Designing a nanobody against a bacterial DUF1492 domain-containing protein

Target sequence: MASAKVLYNLEKTMNTYKELKKKLEMLSMSIIKIRPMDGNNNSKITILDKLLEMDDMLDGLDEKEEMLLRLVYLEGTTFEKASSTIGVSRATAFRMRDRAATKIYEMKGRIYVSMPGCV

Starting nanobody, numbered sequentially along its chain: QVQLQESGGGLVQAGGSLRLSCAASEHPLSIAAVGWFRQAPGKEREFVAAISVLRGSTYYADSVKGRFTISRDNAKRTQYLQMSSLKPEDTAVYYCAAAYTRKGHESPDGYNYWGQGTQVTVSS

Predicted complex (target, then binder):
Amino acid sequence: MASAKVLYNLEKTMNTYKELKKKLEMLSMSIIKIRPMDGNNNSKITILDKLLEMDDMLDGLDEKEEMLLRLVYLEGTTFEKASSTIGVSRATAFRMRDRAATKIYEMKGRIYVSMPGCV
Amino acid sequence: QVQLQESGGGLVQAGGSLRLSCAASEHPLSIAAVGWFRQAPGKEREFVAAISVLRGSTYYADSVKGRFTISRDNAKRTQYLQMSSLKPEDTAVYYCAAAYTRKGHESPDGYNYWGQGTQVTVSS
Repeated sequence: MASAKVLYNLEKTMNTYKELKKKLEMLSMSIIKIRPMDGNNNSKITILDKLLEMDDMLDGLDEKEEMLLRLVYLEGTTFEKASSTIGVSRATAFRMRDRAATKIYEMKGRIYVSMPGCV
Repeated sequence: QVQLQESGGGLVQAGGSLRLSCAASEHPLSIAAVGWFRQAPGKEREFVAAISVLRGSTYYADSVKGRFTISRDNAKRTQYLQMSSLKPEDTAVYYCAAAYTRKGHESPDGYNYWGQGTQVTVSS
């Protein structure tokens, strides 16, 4: 069973992803696309870079783990509905959430540790 | 629930071009990949093309490489399949599909939502 710290990190990570994706869509809608190298694009590029890093983290999960997290935390479905959708029991879905949360927590730790050349 | 609607199918002569569109109605925030499949009568549904929503990485079946181009307009939540140099062998019902994951993008089993399909007929 994943610790409260690990589960809190999962919830924070997924909420941040959701908010950044909404911001990117808003910026894309309000930015004139015929001016691609405008100085105003720095915020859009920063958000996209963060989203791509988070997408790569999610890509490191098992397929059904990723589906579960997207259904529950991005779509707001219940674990009951999400488990039915991905074809697992409710108990299995909670175990999958715990495994995914642990993987995400470890991936974040590895990112900081695996940069030994940084000052 | 995501609802997908294809448009742009029709009859075209060999060597011609056609552009398919697919619009999504709901939950586009959770979708990580979108794709196109096709099914000719008496055959299994086969992969045509896919694109990842954020990174924009594209994937094509060997049979369509160089002739078809998948693209996506994230602001409109619409993906496109530009088909060129069409052959009679491309005749099929084309299905738009969406997935919560980029994994397994070439298999129908990797996709969670499907459109109802649009007929493409290429006459010789």

All structures and outcomes here come from computational prediction, and no affinity was measured.

1. Owing to R55I/Y100H, the predicted complex weakened greatly. In the starting nanobody, R55 in CDR2 lay against target L52 and formed a salt bridge with target D56. Y100 in CDR3 rested on target M67, R70 and L71. The variant could not be placed reliably, so the effects of losing a charge and shrinking a ring could not be separated. The starting sequence remained the working design.

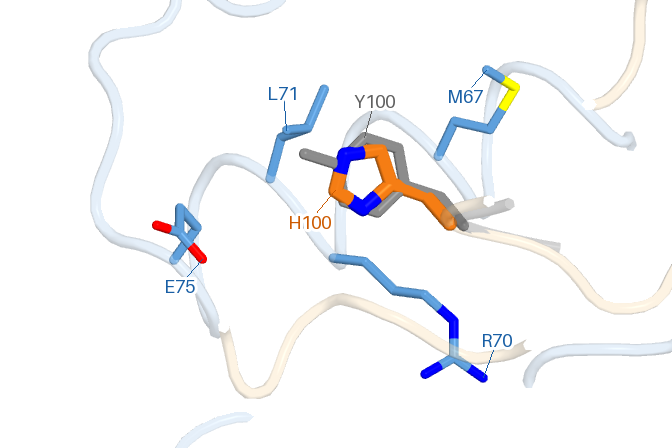
Y100H beside target M67, R70, L71 and E75, with the old side chain gray, the new one orange and target residues blue. Dashes in these pictures mark polar contacts in a single prediction; only those that persist from model to model count as bonds in the text.

2. L54R/T101R appeared to impair predicted binding severely. L54 in CDR2 had touched target Y17, L51 and D55, while T101 in CDR3 had met target E63, E66 and M67, hydrogen-bonding to E66. Both sites offered acidic partners for arginine, yet no dependable binding geometry emerged, and the pair was dropped.

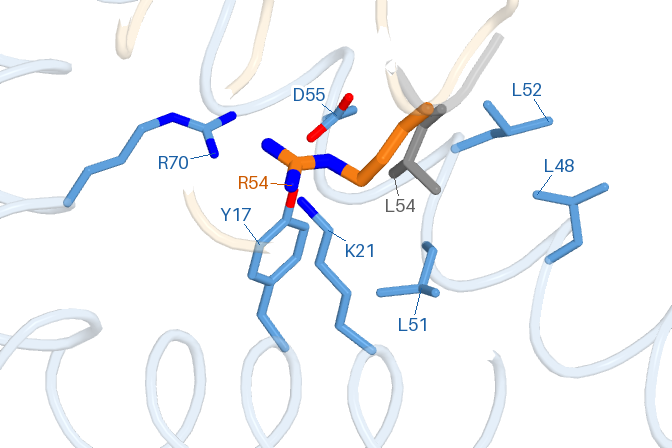
L54R laid onto the earlier design's pose, near target Y17, L48, L51, L52 and D55.

3. With L54R alone, the binder was predicted to hold the target far less firmly. Its position was again uncertain, so this replacement sufficed to disrupt the model. A long, charged side chain probably suited the leucine-rich surface around target L51 poorly. L54 was retained.

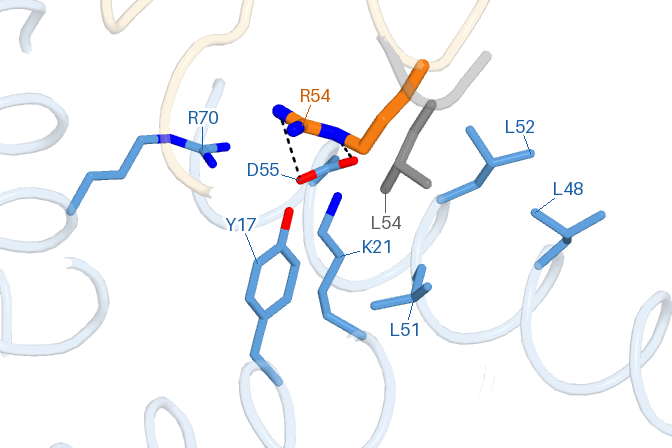
L54R among target Y17, K21, L48, L51, L52, D55 and R70.

4. Owing to A32R in CDR1, the modelled complex weakened. Alanine had only grazed target R70. Arginine formed salt bridges with target D55, D59 and E66, but brought its positive charge close to R70. Hydrogen bonds from the binder's Y100 backbone to R70 and from T101 to E66 also disappeared. Repulsion and disturbed neighbours may have outweighed the new ion pairs, and alanine stayed.

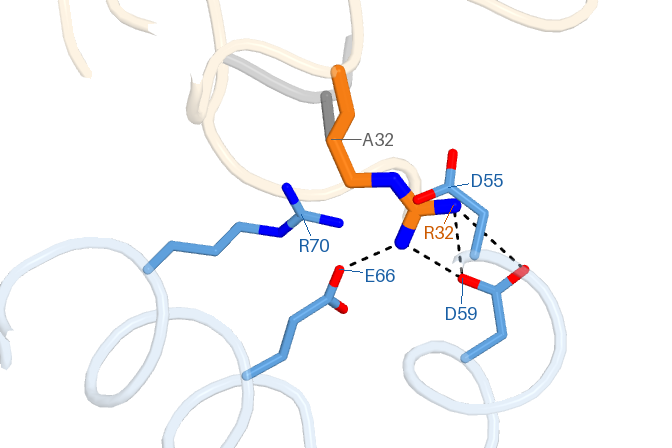
A32R with target D55, D59, E66 and R70.

5. H27W/S30L in CDR1 appeared to damage predicted binding badly. H27 had made no consistent contact, whereas S30 had nestled against target R70 and E75, bonding to both through its backbone and to E75 through its hydroxyl. Leucine lacks that hydroxyl, but without a credible model of the complex, neither replacement could be singled out. Both were discarded.

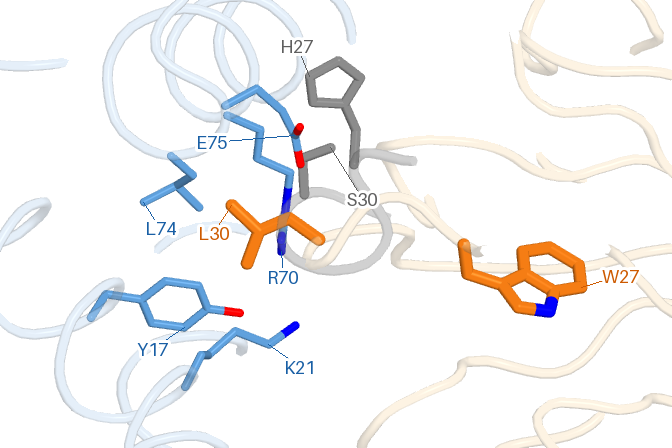
S30L and H27W, with target Y17, K21, R70, L74 and E75.

6. With T101S/N112V in CDR3, the binder was predicted to hold the target more firmly. Serine kept threonine's hydrogen bond to target E66 while giving up contact with M67. Valine settled against target T85, whereas asparagine had only brushed M67. The binder's Y100 and Y113 also gained hydrogen bonds to target E75, although a few contacts elsewhere were lost. The loop may have seated better, but neither replacement could take sole credit. This became the working design.

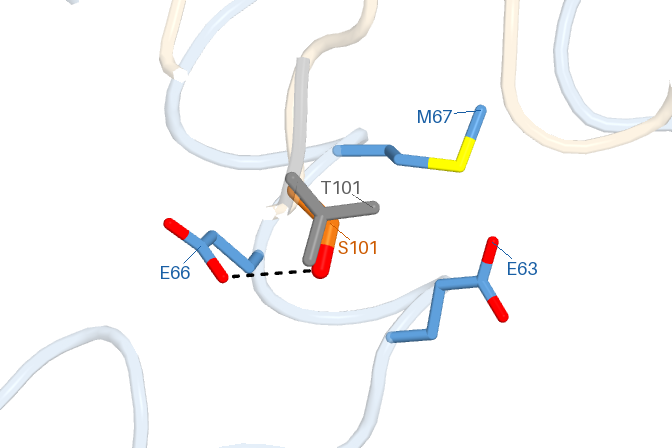
T101S beside target E63, E66 and M67.

7. Owing to K103M/V112M in CDR3, the computed complex weakened sharply. K103 had hydrogen-bonded to the backbone of target D59 and L61. Methionine, lacking the amino group that can donate to backbone carbonyls, kept only the contact with target E63. M112 meanwhile lost valine's contact with target T85. Either loss could have mattered, and neither replacement was kept.

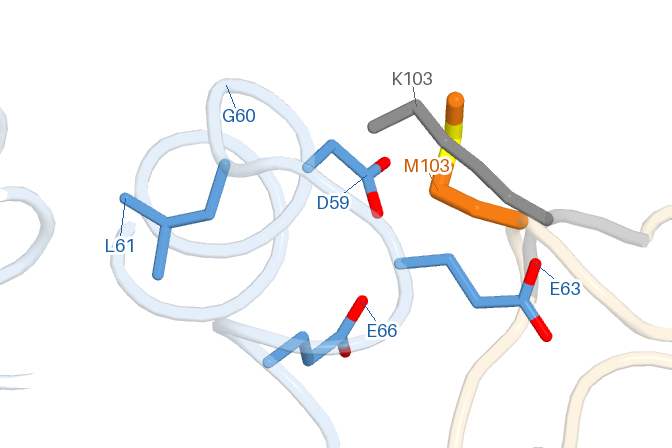
K103M near target D59, G60, L61, E63 and E66.

8. L54Y/G104Y appeared to impair predicted binding greatly. Leucine had touched target L51 and D55, whereas Y54 spread across K21, L24, L48 and L51. In CDR3, Y104 pressed against target E63, which glycine had scarcely reached. However, the binder's S101 stopped resting on target E63 and E66, and A32 left target R70. The rings may have displaced their neighbours, and the pair was rejected.

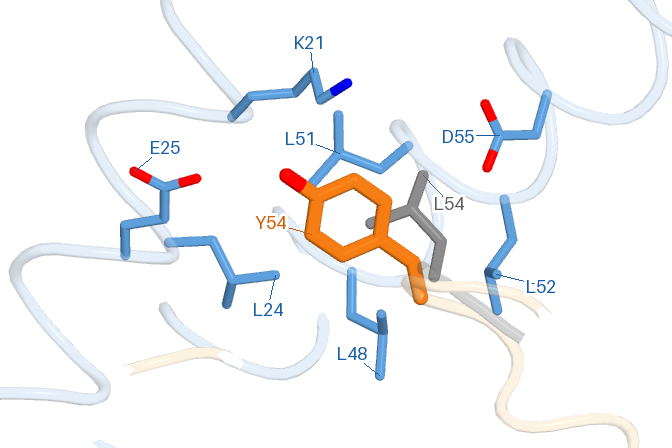
L54Y among target K21, L24, L48, L51, L52 and D55.

9. With R102S in CDR3, the modelled binder held the target more firmly. Arginine had formed salt bridges with target D56 and D59. Serine instead hydrogen-bonded to target D59 and E66, with its backbone also bonding to E66, and the binder's Y100 gained a backbone-to-backbone bond with target M67. Removing the long arginine may have let the loop fit better, even on this acidic surface. R102S entered the working design.

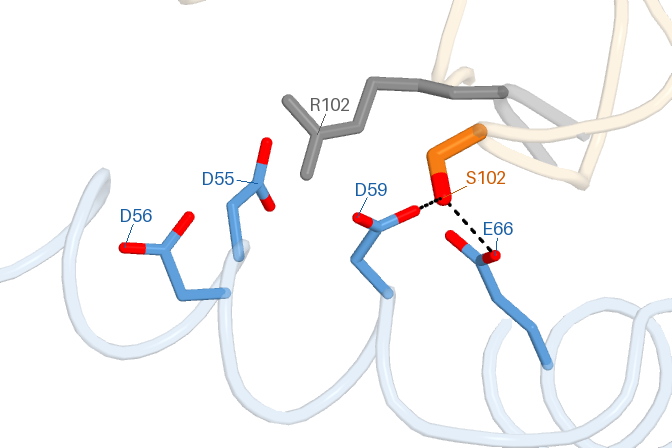
R102S with target D55, D56, D59 and E66.

10. Owing to V112F, the predicted complex weakened. Phenylalanine kept valine's contact with target T85 and added M67, but the binder's Y100 lost its backbone bond to M67 and S102 lost its side-chain bond to target E66. The ring plausibly crowded the loop, so valine stayed.

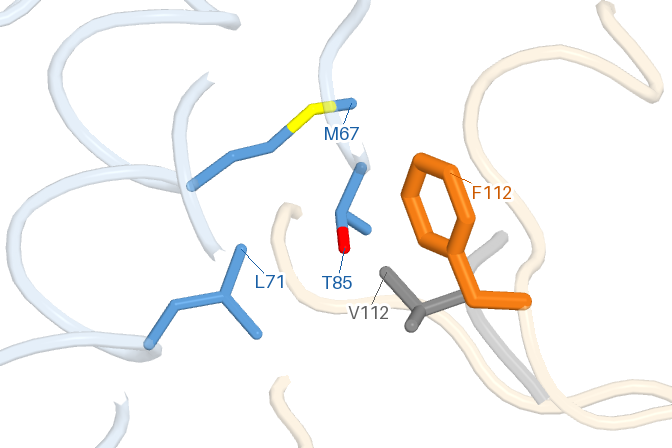
V112F near target M67, L71 and T85.

11. R55G/D109N appeared to impair predicted binding markedly. Glycine gave up arginine's salt bridge with target D56 and most of its contact with L52. Position 109 in CDR3 only skimmed the target as either aspartate or asparagine, and the backbone bond between binder Y100 and target M67 disappeared. Losing R55 was the likelier cause, though it was not tested alone. The working design was unchanged.

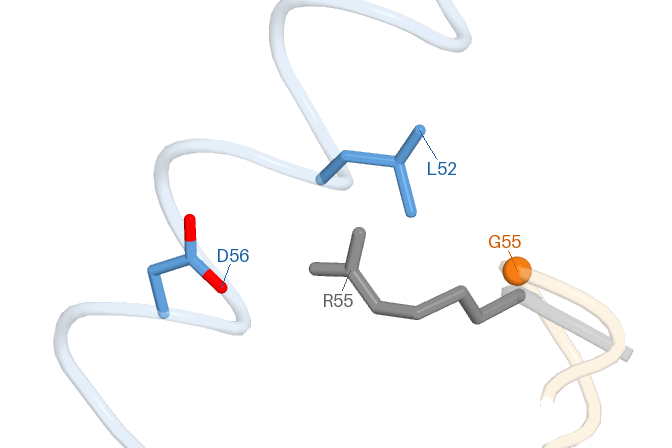
R55G beside target L52 and D56.

12. With H27R/Y100F, the binder was predicted to hold the target about as firmly. Arginine, like histidine, hardly reached target E25. Phenylalanine preserved tyrosine's contacts with target M67, R70, L71 and E75, losing only the hydrogen bond to E75. The hydroxyl therefore seemed dispensable, but the pair was not adopted.

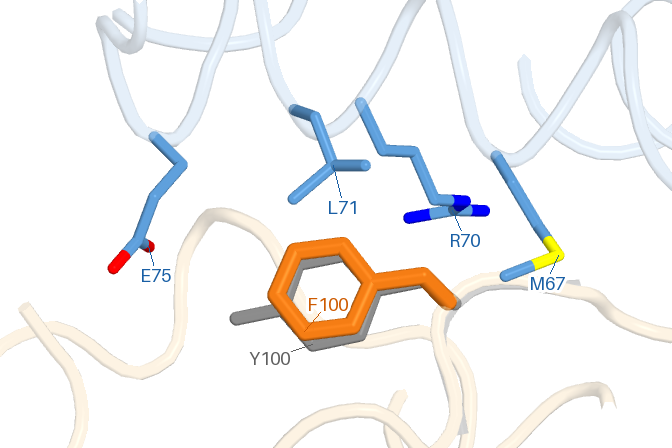
Y100F against target M67, R70, L71 and E75.

13. After Y100F/S102E, the modelled complex stayed about as stable as before. F100 covered the same target residues, without tyrosine's hydrogen bonds. E102 lost serine's bonds to target D59 and E66 and placed a negative charge near D59. A new salt bridge from binder R55 to D59 may have compensated. The result suggested that the gain in step 9 owed more to removing arginine than to serine's particular bonds. The pair was set aside.

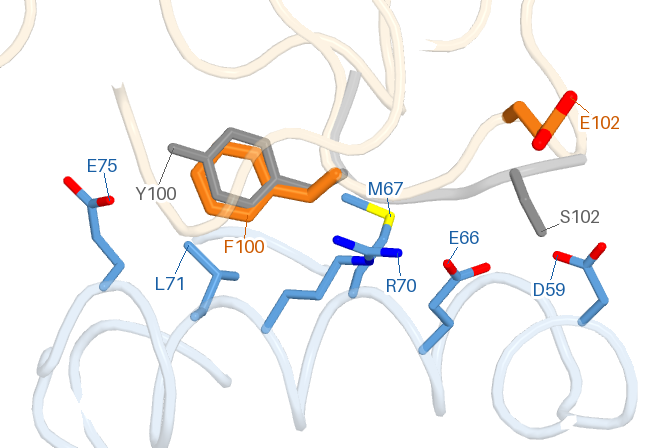
Y100F and S102E with target D59, E66, M67, R70, L71 and E75.

14. P28T/Y100L appeared to improve predicted binding. Leucine kept the contacts with target M67, R70 and L71, while giving up E75 and the backbone bond to M67. In CDR1, threonine, like proline, made only glancing contact near target K21. The neighbouring L29 and S30 gained contacts with target K18 and R70, respectively, while others were lost. The contacts did not clearly explain the gain or assign it to either replacement. Both joined the working design.

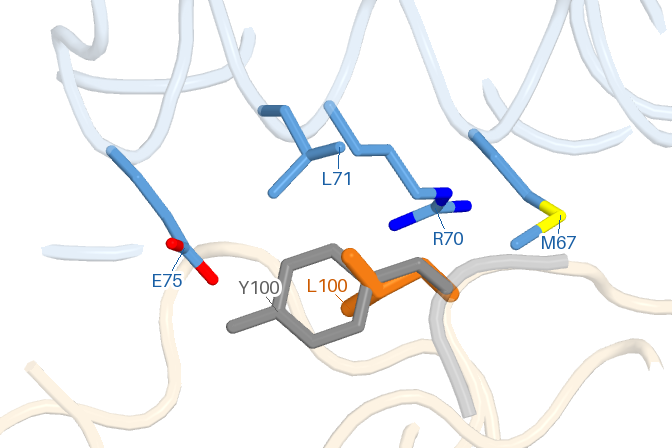
Y100L beside target M67, R70, L71 and E75.

15. With I31Q/D109F, the computed binder held the target about as firmly. Position 31 in CDR1 bonded to target K21 through its backbone, which glutamine preserved. F109 lay against target E63, K64 and M67, where aspartate had made little contact. The added surface brought no evident benefit, and the pair was not carried forward.

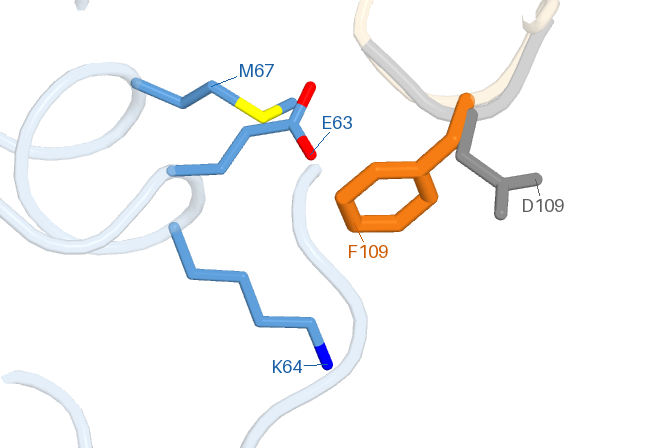
D109F near target E63, K64 and M67.

16. Owing to S30L, the predicted complex weakened greatly. Leucine kept the backbone bond to target R70, but lost serine's hydrogen bond to E75 and lay against L74 and E75 instead of R70 and E75. The binder's Y113 also lost its close fit against E75. The site seemed to need a small polar residue, and serine stayed.

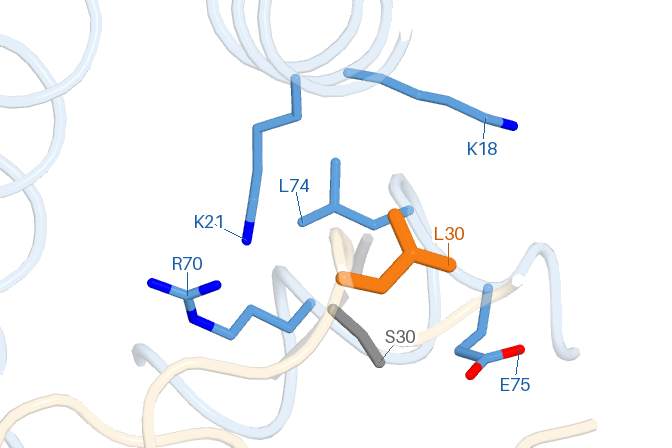
S30L with target K18, K21, R70, L74 and E75.

17. S30R appeared to impair predicted binding severely. Arginine kept the contacts with target R70 and E75 and replaced serine's hydrogen bond to E75 with a salt bridge. Yet the binder's L100, V112 and Y113 lost close contact with target R70, T85 and E75, respectively. As with leucine, extra bulk probably disturbed the surrounding fit, and the replacement was rejected.

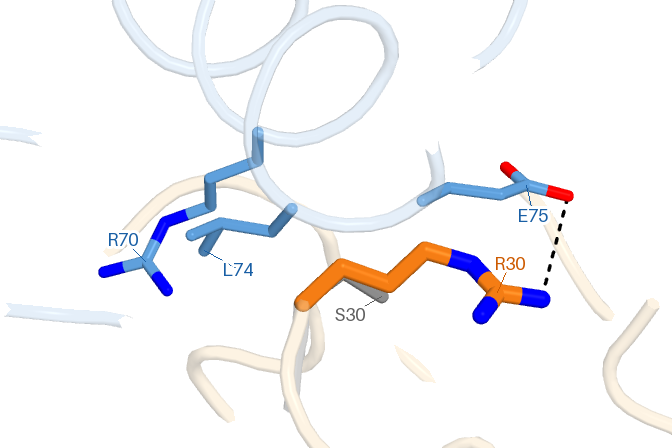
S30R beside target R70, L74 and E75.

The best design, from step 14, carried P28T/Y100L/T101S/R102S/N112V. It had a confidently modelled interface and was predicted to bind far better than the starting nanobody.

Final sequence: QVQLQESGGGLVQAGGSLRLSCAASEHTLSIAAVGWFRQAPGKEREFVAAISVLRGSTYYADSVKGRFTISRDNAKRTQYLQMSSLKPEDTAVYYCAAALSSKGHESPDGYVYWGQGTQVTVSS

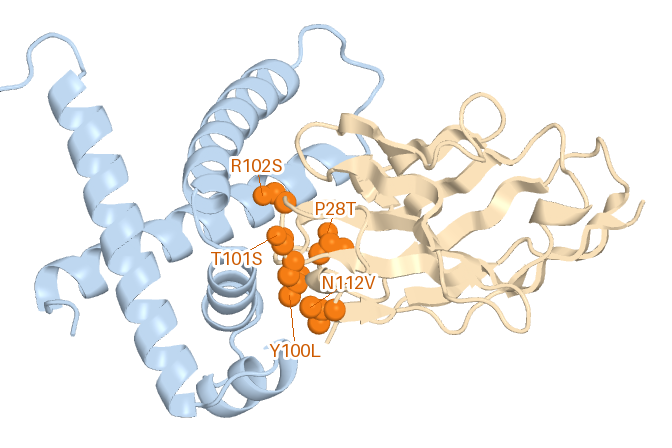
The whole final complex, with the target pale blue, the binder pale orange and side chains that differ from the start shown as orange spheres.

Against this largely helical site, the predictions favor a close fit by modest side chains. In CDR1, they favor a small polar S30 at target R70 and E75, and a small A32. The binder's L29 rests on target K18, K21 and K22, and framework R77 pairs with target E25, though neither was varied. In CDR2, they favor hydrophobic L54 against target L48 and L51, and probably a basic R55 for target D56.

In CDR3, the predictions favor a largely nonpolar residue at 100 over target M67, R70 and L71, with no need for a ring or hydroxyl. Serines at 101 and 102 suit target D59, E63 and E66, although glutamate was tolerated at 102 alongside Y100F. K103 supplies a donor to the target backbone at D59 and L61, compact V112 fits target T85, and Y113 bonds to target E75. Support for R55 and K103 rests on paired replacements only.

The predictions disfavor bulk at binder positions 30 and 112, and arginine at 30, 32, 54 or 102. Although the target offers many acidic residues, a salt bridge appears to be a poor trade when its side chain disturbs neighbouring contacts.